The target is the penicillinase repressor from bacteria: MPKRLDRQLTDLELELMQLVWRLGECTIRDVYEALPQGRDLAYTTVATMIKILEQKGAVTCQKKDRAITVKPRIERSQYESASLRHLNERVFQGDATTMVTRLLDESELTVEELKSLRKLLDERLRS

The starting binder is a nanobody, numbered sequentially rather than by an antibody scheme: QVQLQESGGGLVEAGGSLRLSCLGSGLISDFIDMGWFRQAPGKEREFVASILTVDGSTNYADSVKGRFTISRDNAKNTVYLQMSSLKPEDTAVYYCAGEYFLGDYVWGQGTQVTVSS

Computed backbone of the complex, before any changes:
Amino acid sequence: MPKRLDRQLTDLELELMQLVWRLGECTIRDVYEALPQGRDLAYTTVATMIKILEQKGAVTCQKKDRAITVKPRIERSQYESASLRHLNERVFQGDATTMVTRLLDESELTVEELKSLRKLLDERLRS
Amino acid sequence: QVQLQESGGGLVEAGGSLRLSCLGSGLISDFIDMGWFRQAPGKEREFVASILTVDGSTNYADSVKGRFTISRDNAKNTVYLQMSSLKPEDTAVYYCAGEYFLGDYVWGQGTQVTVSS
Repeated sequence: MPKRLDRQLTDLELELMQLVWRLGECTIRDVYEALPQGRDLAYTTVATMIKILEQKGAVTCQKKDRAITVKPRIERSQYESASLRHLNERVFQGDATTMVTRLLDESELTVEELKSLRKLLDERLRS
Repeated sequence: QVQLQESGGGLVEAGGSLRLSCLGSGLISDFIDMGWFRQAPGKEREFVASILTVDGSTNYADSVKGRFTISRDNAKNTVYLQMSSLKPEDTAVYYCAGEYFLGDYVWGQGTQVTVSS
């Protein structure tokens, strides 16, 4: 079996991917200019990271006119779901109940957030 | 884990048409890419068509271009393969597959398509 490309995003890659999701179809320059004030990254570093995101399948890049346009190839929710599935399989050995319990224990949820979760559980039990 | 179930296979004469369906037990929109593969007896499984979830862009094997169309209906949680101008060499078990960004592919159990002369 051929080895799969490691698609897991590093912290820096995810930081830039968050900008791409927010911006949508954009240029590499747009991503660079969307960095938080005081973030010390060179333009060439951003460009290199965008190429890595393309290699991992997270974005699509296209040369258009005199710029490289970037758009998400994956949606944020797809990354979230894939990450949760990966975590569940690798860390929790498929025990989703334990994973959810630990998330609830580690979260500072408000009463309203807890009521919303209860509603979601109730809906799933009726289905 | 999402499960995929193919349907719509069968026997059809050469030149005919058939539409395959692939229904997900959970949200197929969680897959970044979905597609169809096929396996004829004694041969390796081969790529047929794929559709990217984010923008609906498609890709086809050269052997099926112009004859097959992949599409997705998120409301029905289903991916389709419309097959036209069928040839005997299209005879195979057709598998639906979905790809998560991280982790393994999810495969259906397959549906037989037989194209007679």

The site combines basic target residues (Arg7, Lys71, Arg73, Arg85) with a nonpolar patch around Ala58, Ile74 and Tyr79. The binder's CDR1 loop meets target Gln78, CDR2 lies along Lys71 to Glu75, and CDR3 covers the patch. All structures and binding effects here are computed estimates that experiments would have to confirm.

How does binding shift, if at all, with I32V/T53W/L102M? Initially, binder Ile32 touches target Ile74 and Gln78, Thr53 grazes target Gln78, and Leu102 meets target Arg7, Gln8, Ala82 and His86.

Prediction: It shifts upward, and this candidate becomes the current lead. Val32 keeps the same partners, Trp53 rests against target Glu75, and Met102 trades target Ala82 and His86 for Tyr79 and Ser83. The new packing may outweigh binder Glu99's lost salt bridge to target Arg7, but no single mutation can be credited.

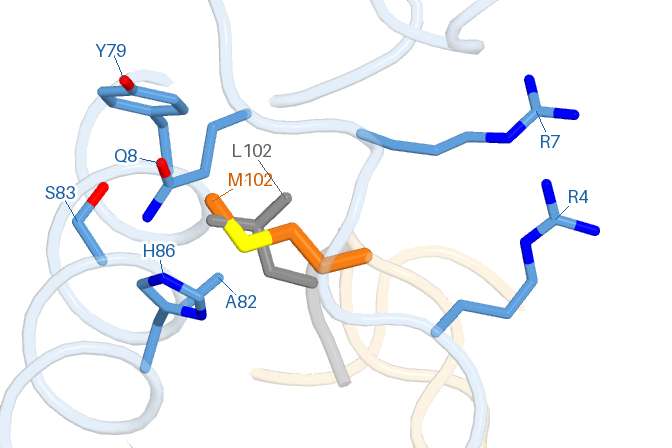
L102M beside target Arg7, Gln8, Tyr79 and Ser83, with the old side chain gray, the new orange and target residues blue. Dashes in these pictures mark polar contacts in a single prediction; the description keeps to bonds found in a majority of the models.

Were the binder to carry Y105H, replacing a CDR3 tyrosine that grazes target Lys3, how would it fare?

Prediction: Likely on par with the current lead, which stays. His105 only brushes target Arg4. Binder Glu99 regains its bridge to target Arg7, without evident benefit.

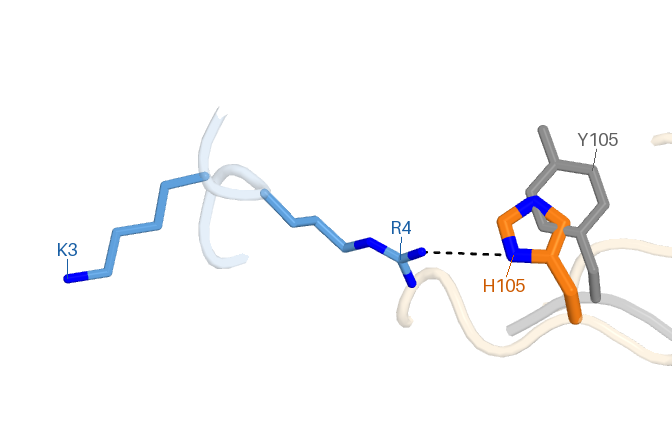
Y105H near target Lys3 and Arg4.

What does F101A/D104L do to the interaction? Binder Phe101 sits against target Gly57, Ala58, Ile74, Tyr79 and Ala82, while Asp104 skims target Arg4.

Prediction: It loosens the interaction greatly, and the candidate is dropped. No reliable bound arrangement emerges. Stripping the ring from the nonpolar patch is a plausible cause, although D104L may contribute.

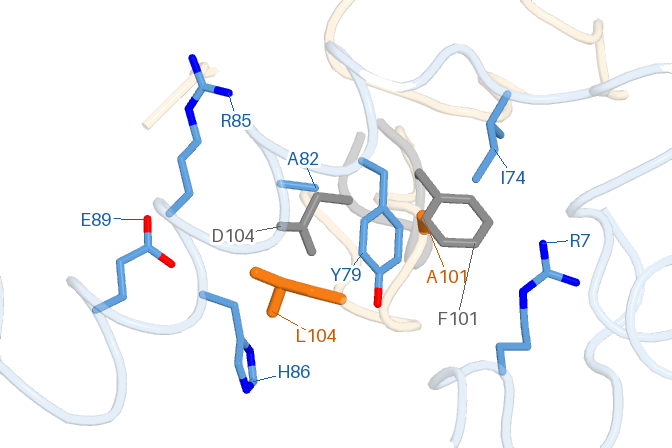
F101A/D104L with target Arg7, Ile74, Tyr79 and Arg85.

Does binding shift with D33E/W53R/F101Y? Binder Asp33 forms a salt bridge with target Arg73, Trp53 leans on target Glu75, and Phe101 covers the patch.

Prediction: It doesn't shift appreciably, so the lead stands. Glu33 keeps the bridge, Arg53 pairs with target Glu75, and Tyr101 hydrogen-bonds to the target backbone at Arg7 and Lys56. Binder Glu99 gains bridges too, while Ser29 loses its bond to target Gln78. New polar contacts may only repay the cost of shedding water.

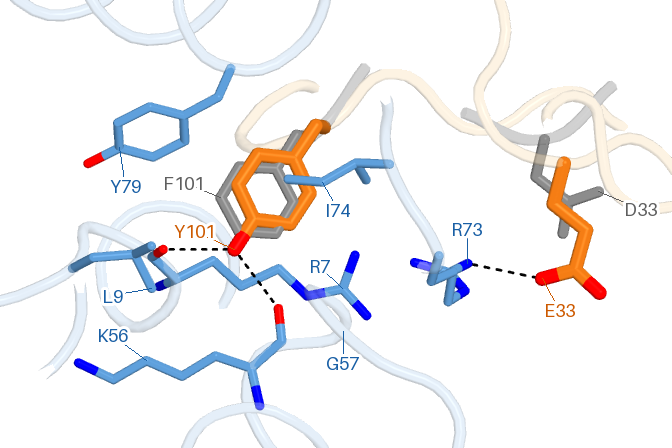
D33E/F101Y among target Arg7, Lys56, Arg73 and Tyr79.

How would the binder fare with Y100G, which removes a CDR3 ring lying against target Arg85?

Prediction: Likely worse than the current lead, so Tyr100 stays. Gly100 hardly reaches target Ala82 and Arg85. Despite gains elsewhere, binder Asp33 and Leu52 lose target Arg73, and Asp55 loses target Lys71. Glycine probably both sacrifices packing and slackens the loop.

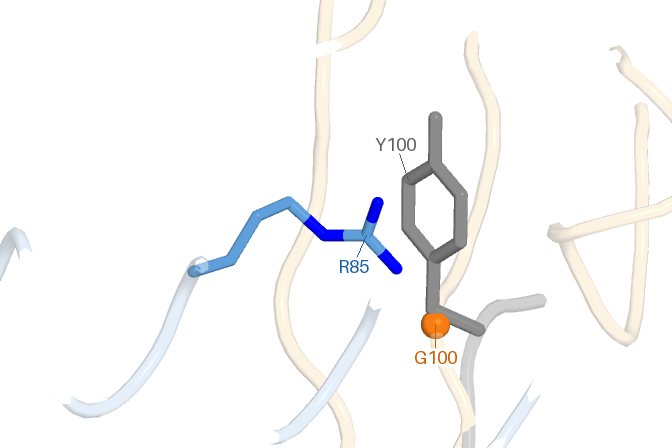
Y100G beside target Arg85.

What does M102Y/G103M do to the interaction? In CDR3, Met102 contacts target Arg7, Gln8, Tyr79 and Ser83, and Gly103 grazes target Arg4.

Prediction: It loosens the interaction, and neither mutation is kept. Tyr102 hydrogen-bonds to target Gln8 and Ser83 but leaves Tyr79, Met103 meets target Arg7, and binder Val32 loses target Gln78. The added bulk may fit poorly despite the new bonds.

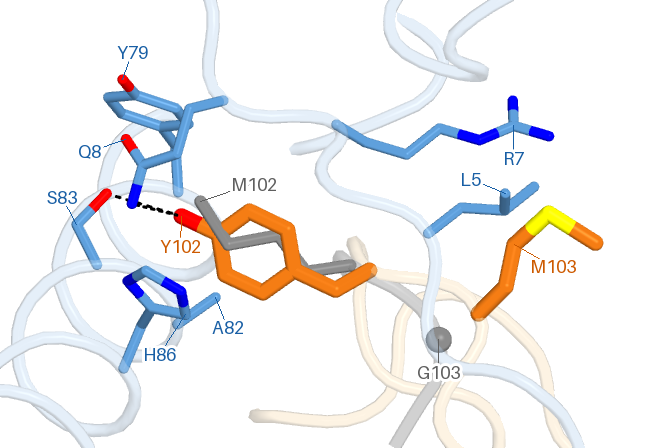
M102Y/G103M with target Arg7, Gln8, Tyr79 and Ser83.

How does binding shift, if at all, with D33W, at the CDR1 aspartate paired with target Arg73?

Prediction: It hardly shifts, and the lead is unchanged. Trp33 makes only glancing contact with that arginine, suggesting that this salt bridge is dispensable.

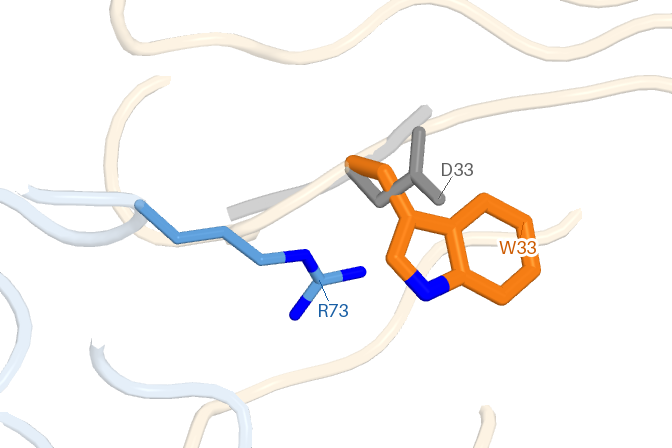
D33W beside target Arg73.

Were the binder to carry F31I/Y105R, how would it compare? Its Phe31 backbone hydrogen-bonds to target Gln78, and Tyr105 skims target Lys3.

Prediction: Likely on par with the current lead, which is retained. Ile31 preserves the backbone bond, which apparently needs no ring, and Arg105 merely brushes target Met1 and Pro2.

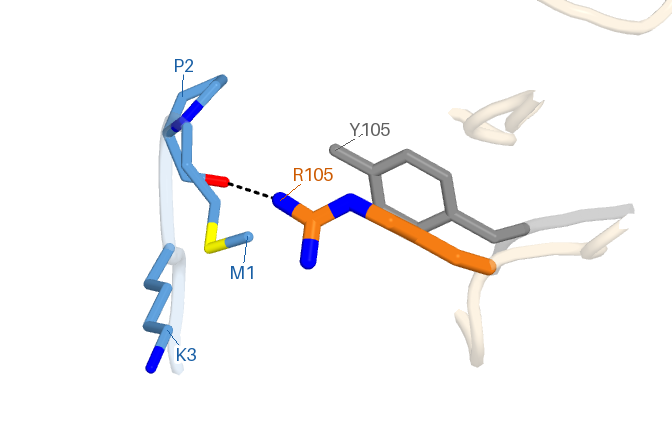
Y105R near target Met1, Pro2 and Lys3.

What does Y100R/F101Y do to the interaction? Binder Tyr100 rests on target Arg85, and Phe101 occupies the nonpolar patch.

Prediction: It tightens the interaction, giving a new lead. Arg100 lies against target Arg85 despite their like charges. Tyr101 keeps most of the ring's packing and hydrogen-bonds to the target backbone at Arg7 and Lys56, while its own backbone bonds to target Arg85. Binder Glu99 bridges target Arg7 and Arg73. This network may explain the gain, though F101Y brings no net benefit alongside D33E/W53R, so context seems to matter.

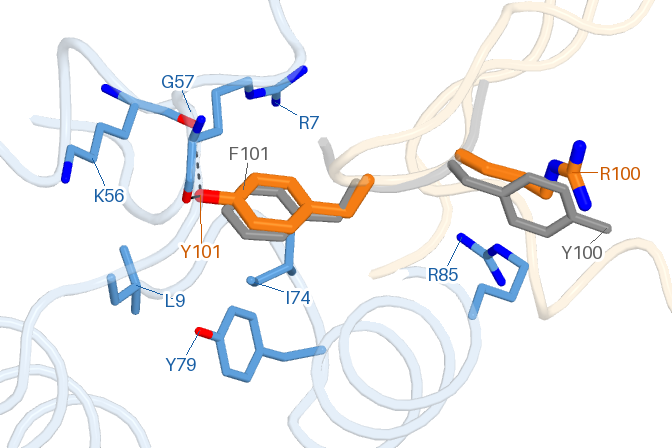
Y100R/F101Y among target Arg7, Lys56, Tyr79 and Arg85.

Does binding shift with F31L/V32S/M102Y? Binder Phe31 bonds to target Gln78, Val32 touches target Arg73 and Ile74, and Met102 meets target Arg7, Gln8, Tyr79 and Ala82.

Prediction: It shifts downward, and the candidate is set aside. Leu31 keeps the backbone bond, but Ser32 scarcely touches the target, and Tyr102 settles against only target Gln8 and His86. Binder Tyr101 also loses some packing. Reduced nonpolar contact is a likely cause, though the mutations' effects cannot be separated.

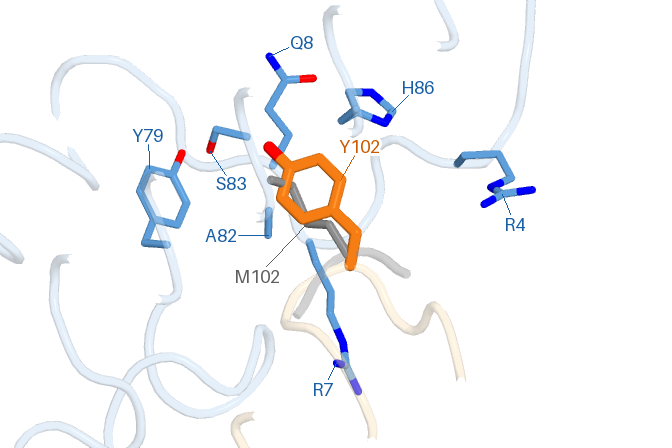
M102Y with target Gln8, Tyr79, Ala82 and His86.

How would the binder fare with Y105D, given that its Tyr105 now grazes target Arg4?

Prediction: Likely better than the current lead, which it replaces. Asp105 has no persistent target partner, so contacts do not explain the gain. Longer-range attraction to this basic site is possible, but the earlier arginine here shows no matching penalty.

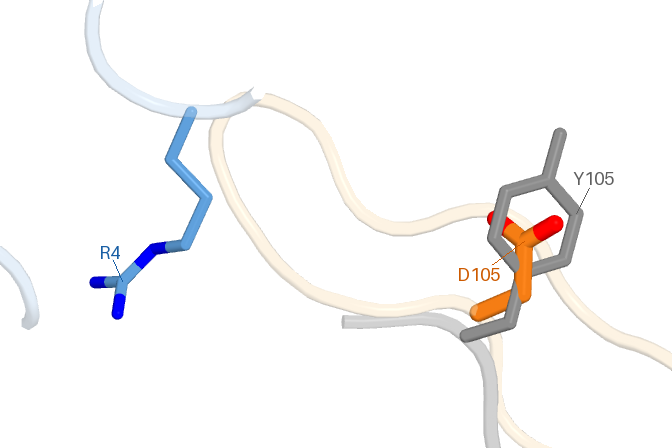
Y105D near target Arg4.

What does Y101F/G103D do to the interaction? Binder Tyr101 covers the patch and bonds to the target backbone, while Gly103 skims target Arg4.

Prediction: Nothing notable; the interaction holds and the lead stays. Phe101 loses the hydrogen bonds but keeps much of the packing. Asp103 forms a salt bridge with target Arg85 while approaching the like-charged target Glu89. Gains and losses may cancel, or the hydroxyl may matter little.

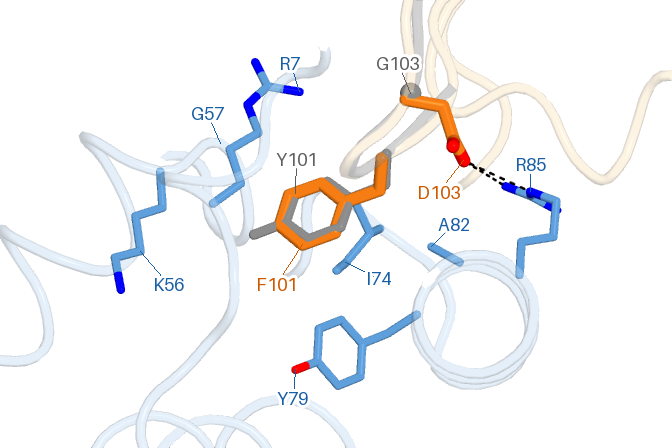
Y101F/G103D with target Arg7, Lys56, Tyr79 and Arg85.

How does binding shift, if at all, with E99Q/Y101P? Binder Glu99 bridges target Arg7 and Arg73, and Tyr101 lies across the patch.

Prediction: It shifts sharply downward, and both mutations are discarded. Gln99 touches target Arg4 instead, and Pro101 meets target Leu5 and Ala82, leaving Ile74 and Tyr79. New backbone bonds from CDR3 apparently cannot make up for losing the ring and the charge together.

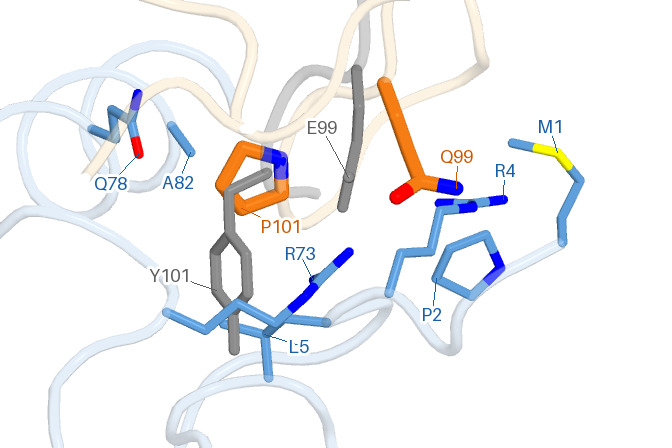
E99Q/Y101P among target Arg4, Leu5, Arg73 and Ala82.

Were the binder to carry F31L/R100Y, how would it fare? Its Phe31 and Arg100 make backbone hydrogen bonds to target Gln78 and Arg7 respectively, and Arg100 also flanks target Arg85.

Prediction: Likely on par with the current lead, which remains. Leu31 keeps its bond, and Tyr100 rests on target Arg85, losing both the Arg7 bond and the like-charge pairing. Either large side chain seems serviceable at position 100.

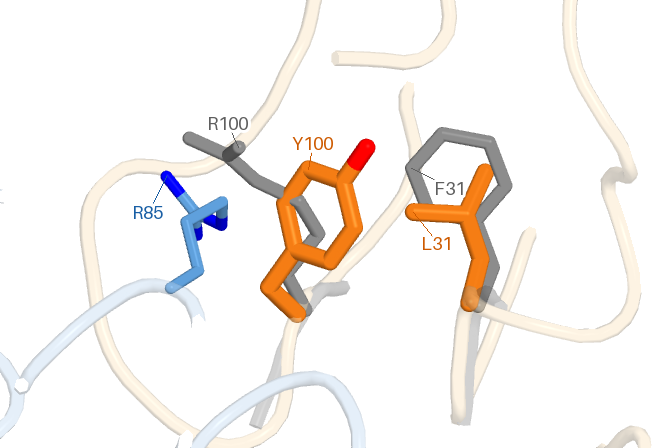
F31L/R100Y with target Arg85.

What does D30L/F31G/G103S do to the interaction? Binder Asp30 grazes target Gln78 and Ser81, Phe31 bonds to target Gln78, and Gly103 brushes target Arg4.

Prediction: It loosens the interaction greatly, and the candidate is rejected. Leu30 and Gly31 only skim target Gln78, and position 31's backbone bond disappears, although Ser103 bonds to target Arg85. Since isoleucine and leucine preserve the lost bond, glycine may leave CDR1 too flexible, but the other mutations could share responsibility.

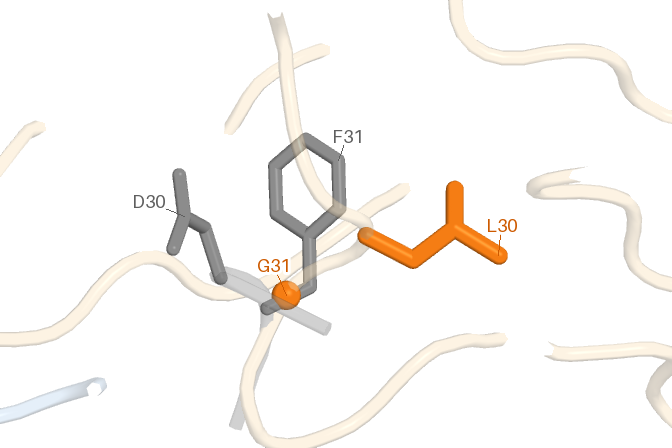
D30L/F31G, with the old binder laid onto the new pose.

The best design overall carries I32V/T53W/Y100R/F101Y/L102M/Y105D: QVQLQESGGGLVEAGGSLRLSCLGSGLISDFVDMGWFRQAPGKEREFVASILWVDGSTNYADSVKGRFTISRDNAKNTVYLQMSSLKPEDTAVYYCAGERYMGDDVWGQGTQVTVSS

It is predicted to bind far better than the starting nanobody, with moderate confidence in the modelled interface.

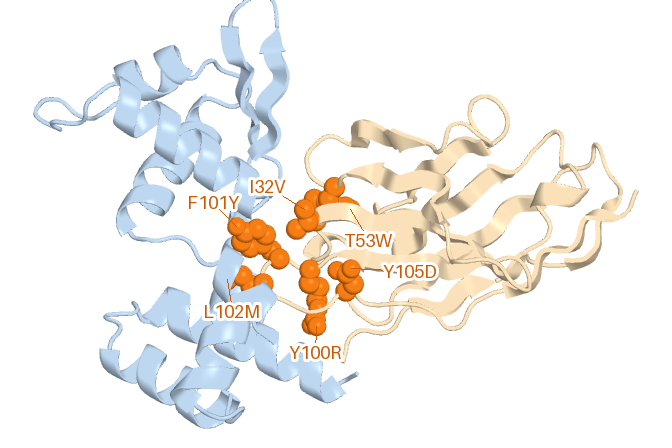
The final complex, with the target pale blue, the binder pale orange and side chains that differ from the start as orange spheres.

Against this target, the predictions favor an interface centered on CDR3, with an aromatic ring at binder position 101 over target Ile74 and Tyr79. Tyrosine adds hydrogen bonds to the target backbone, though phenylalanine can serve. Around it, they favor Glu99 paired with target Arg7 and Arg73, arginine or tyrosine at 100 against target Arg85, a flexible methionine at 102, and aspartate at the peripheral position 105.

In CDR1, the favored design bonds to target Gln78 through the backbones of Ser29 and Phe31, with other large nonpolar residues tolerated at 31, while Val32 touches target Arg73 and Ile74. In CDR2, Leu52, Trp53 and Val54 cover the target loop from Pro72 to Glu75, and Asp55 pairs with target Lys71.

The predictions argue against glycine at binder position 100. On evidence from combined mutations only, they also disfavor alanine or proline at 101, glutamine at 99, tyrosine at 102, serine at 32 and glycine at 31. Extra salt bridges and hydrogen bonds do not reliably improve predicted binding, so preserving nonpolar packing and loop shape appears to come first.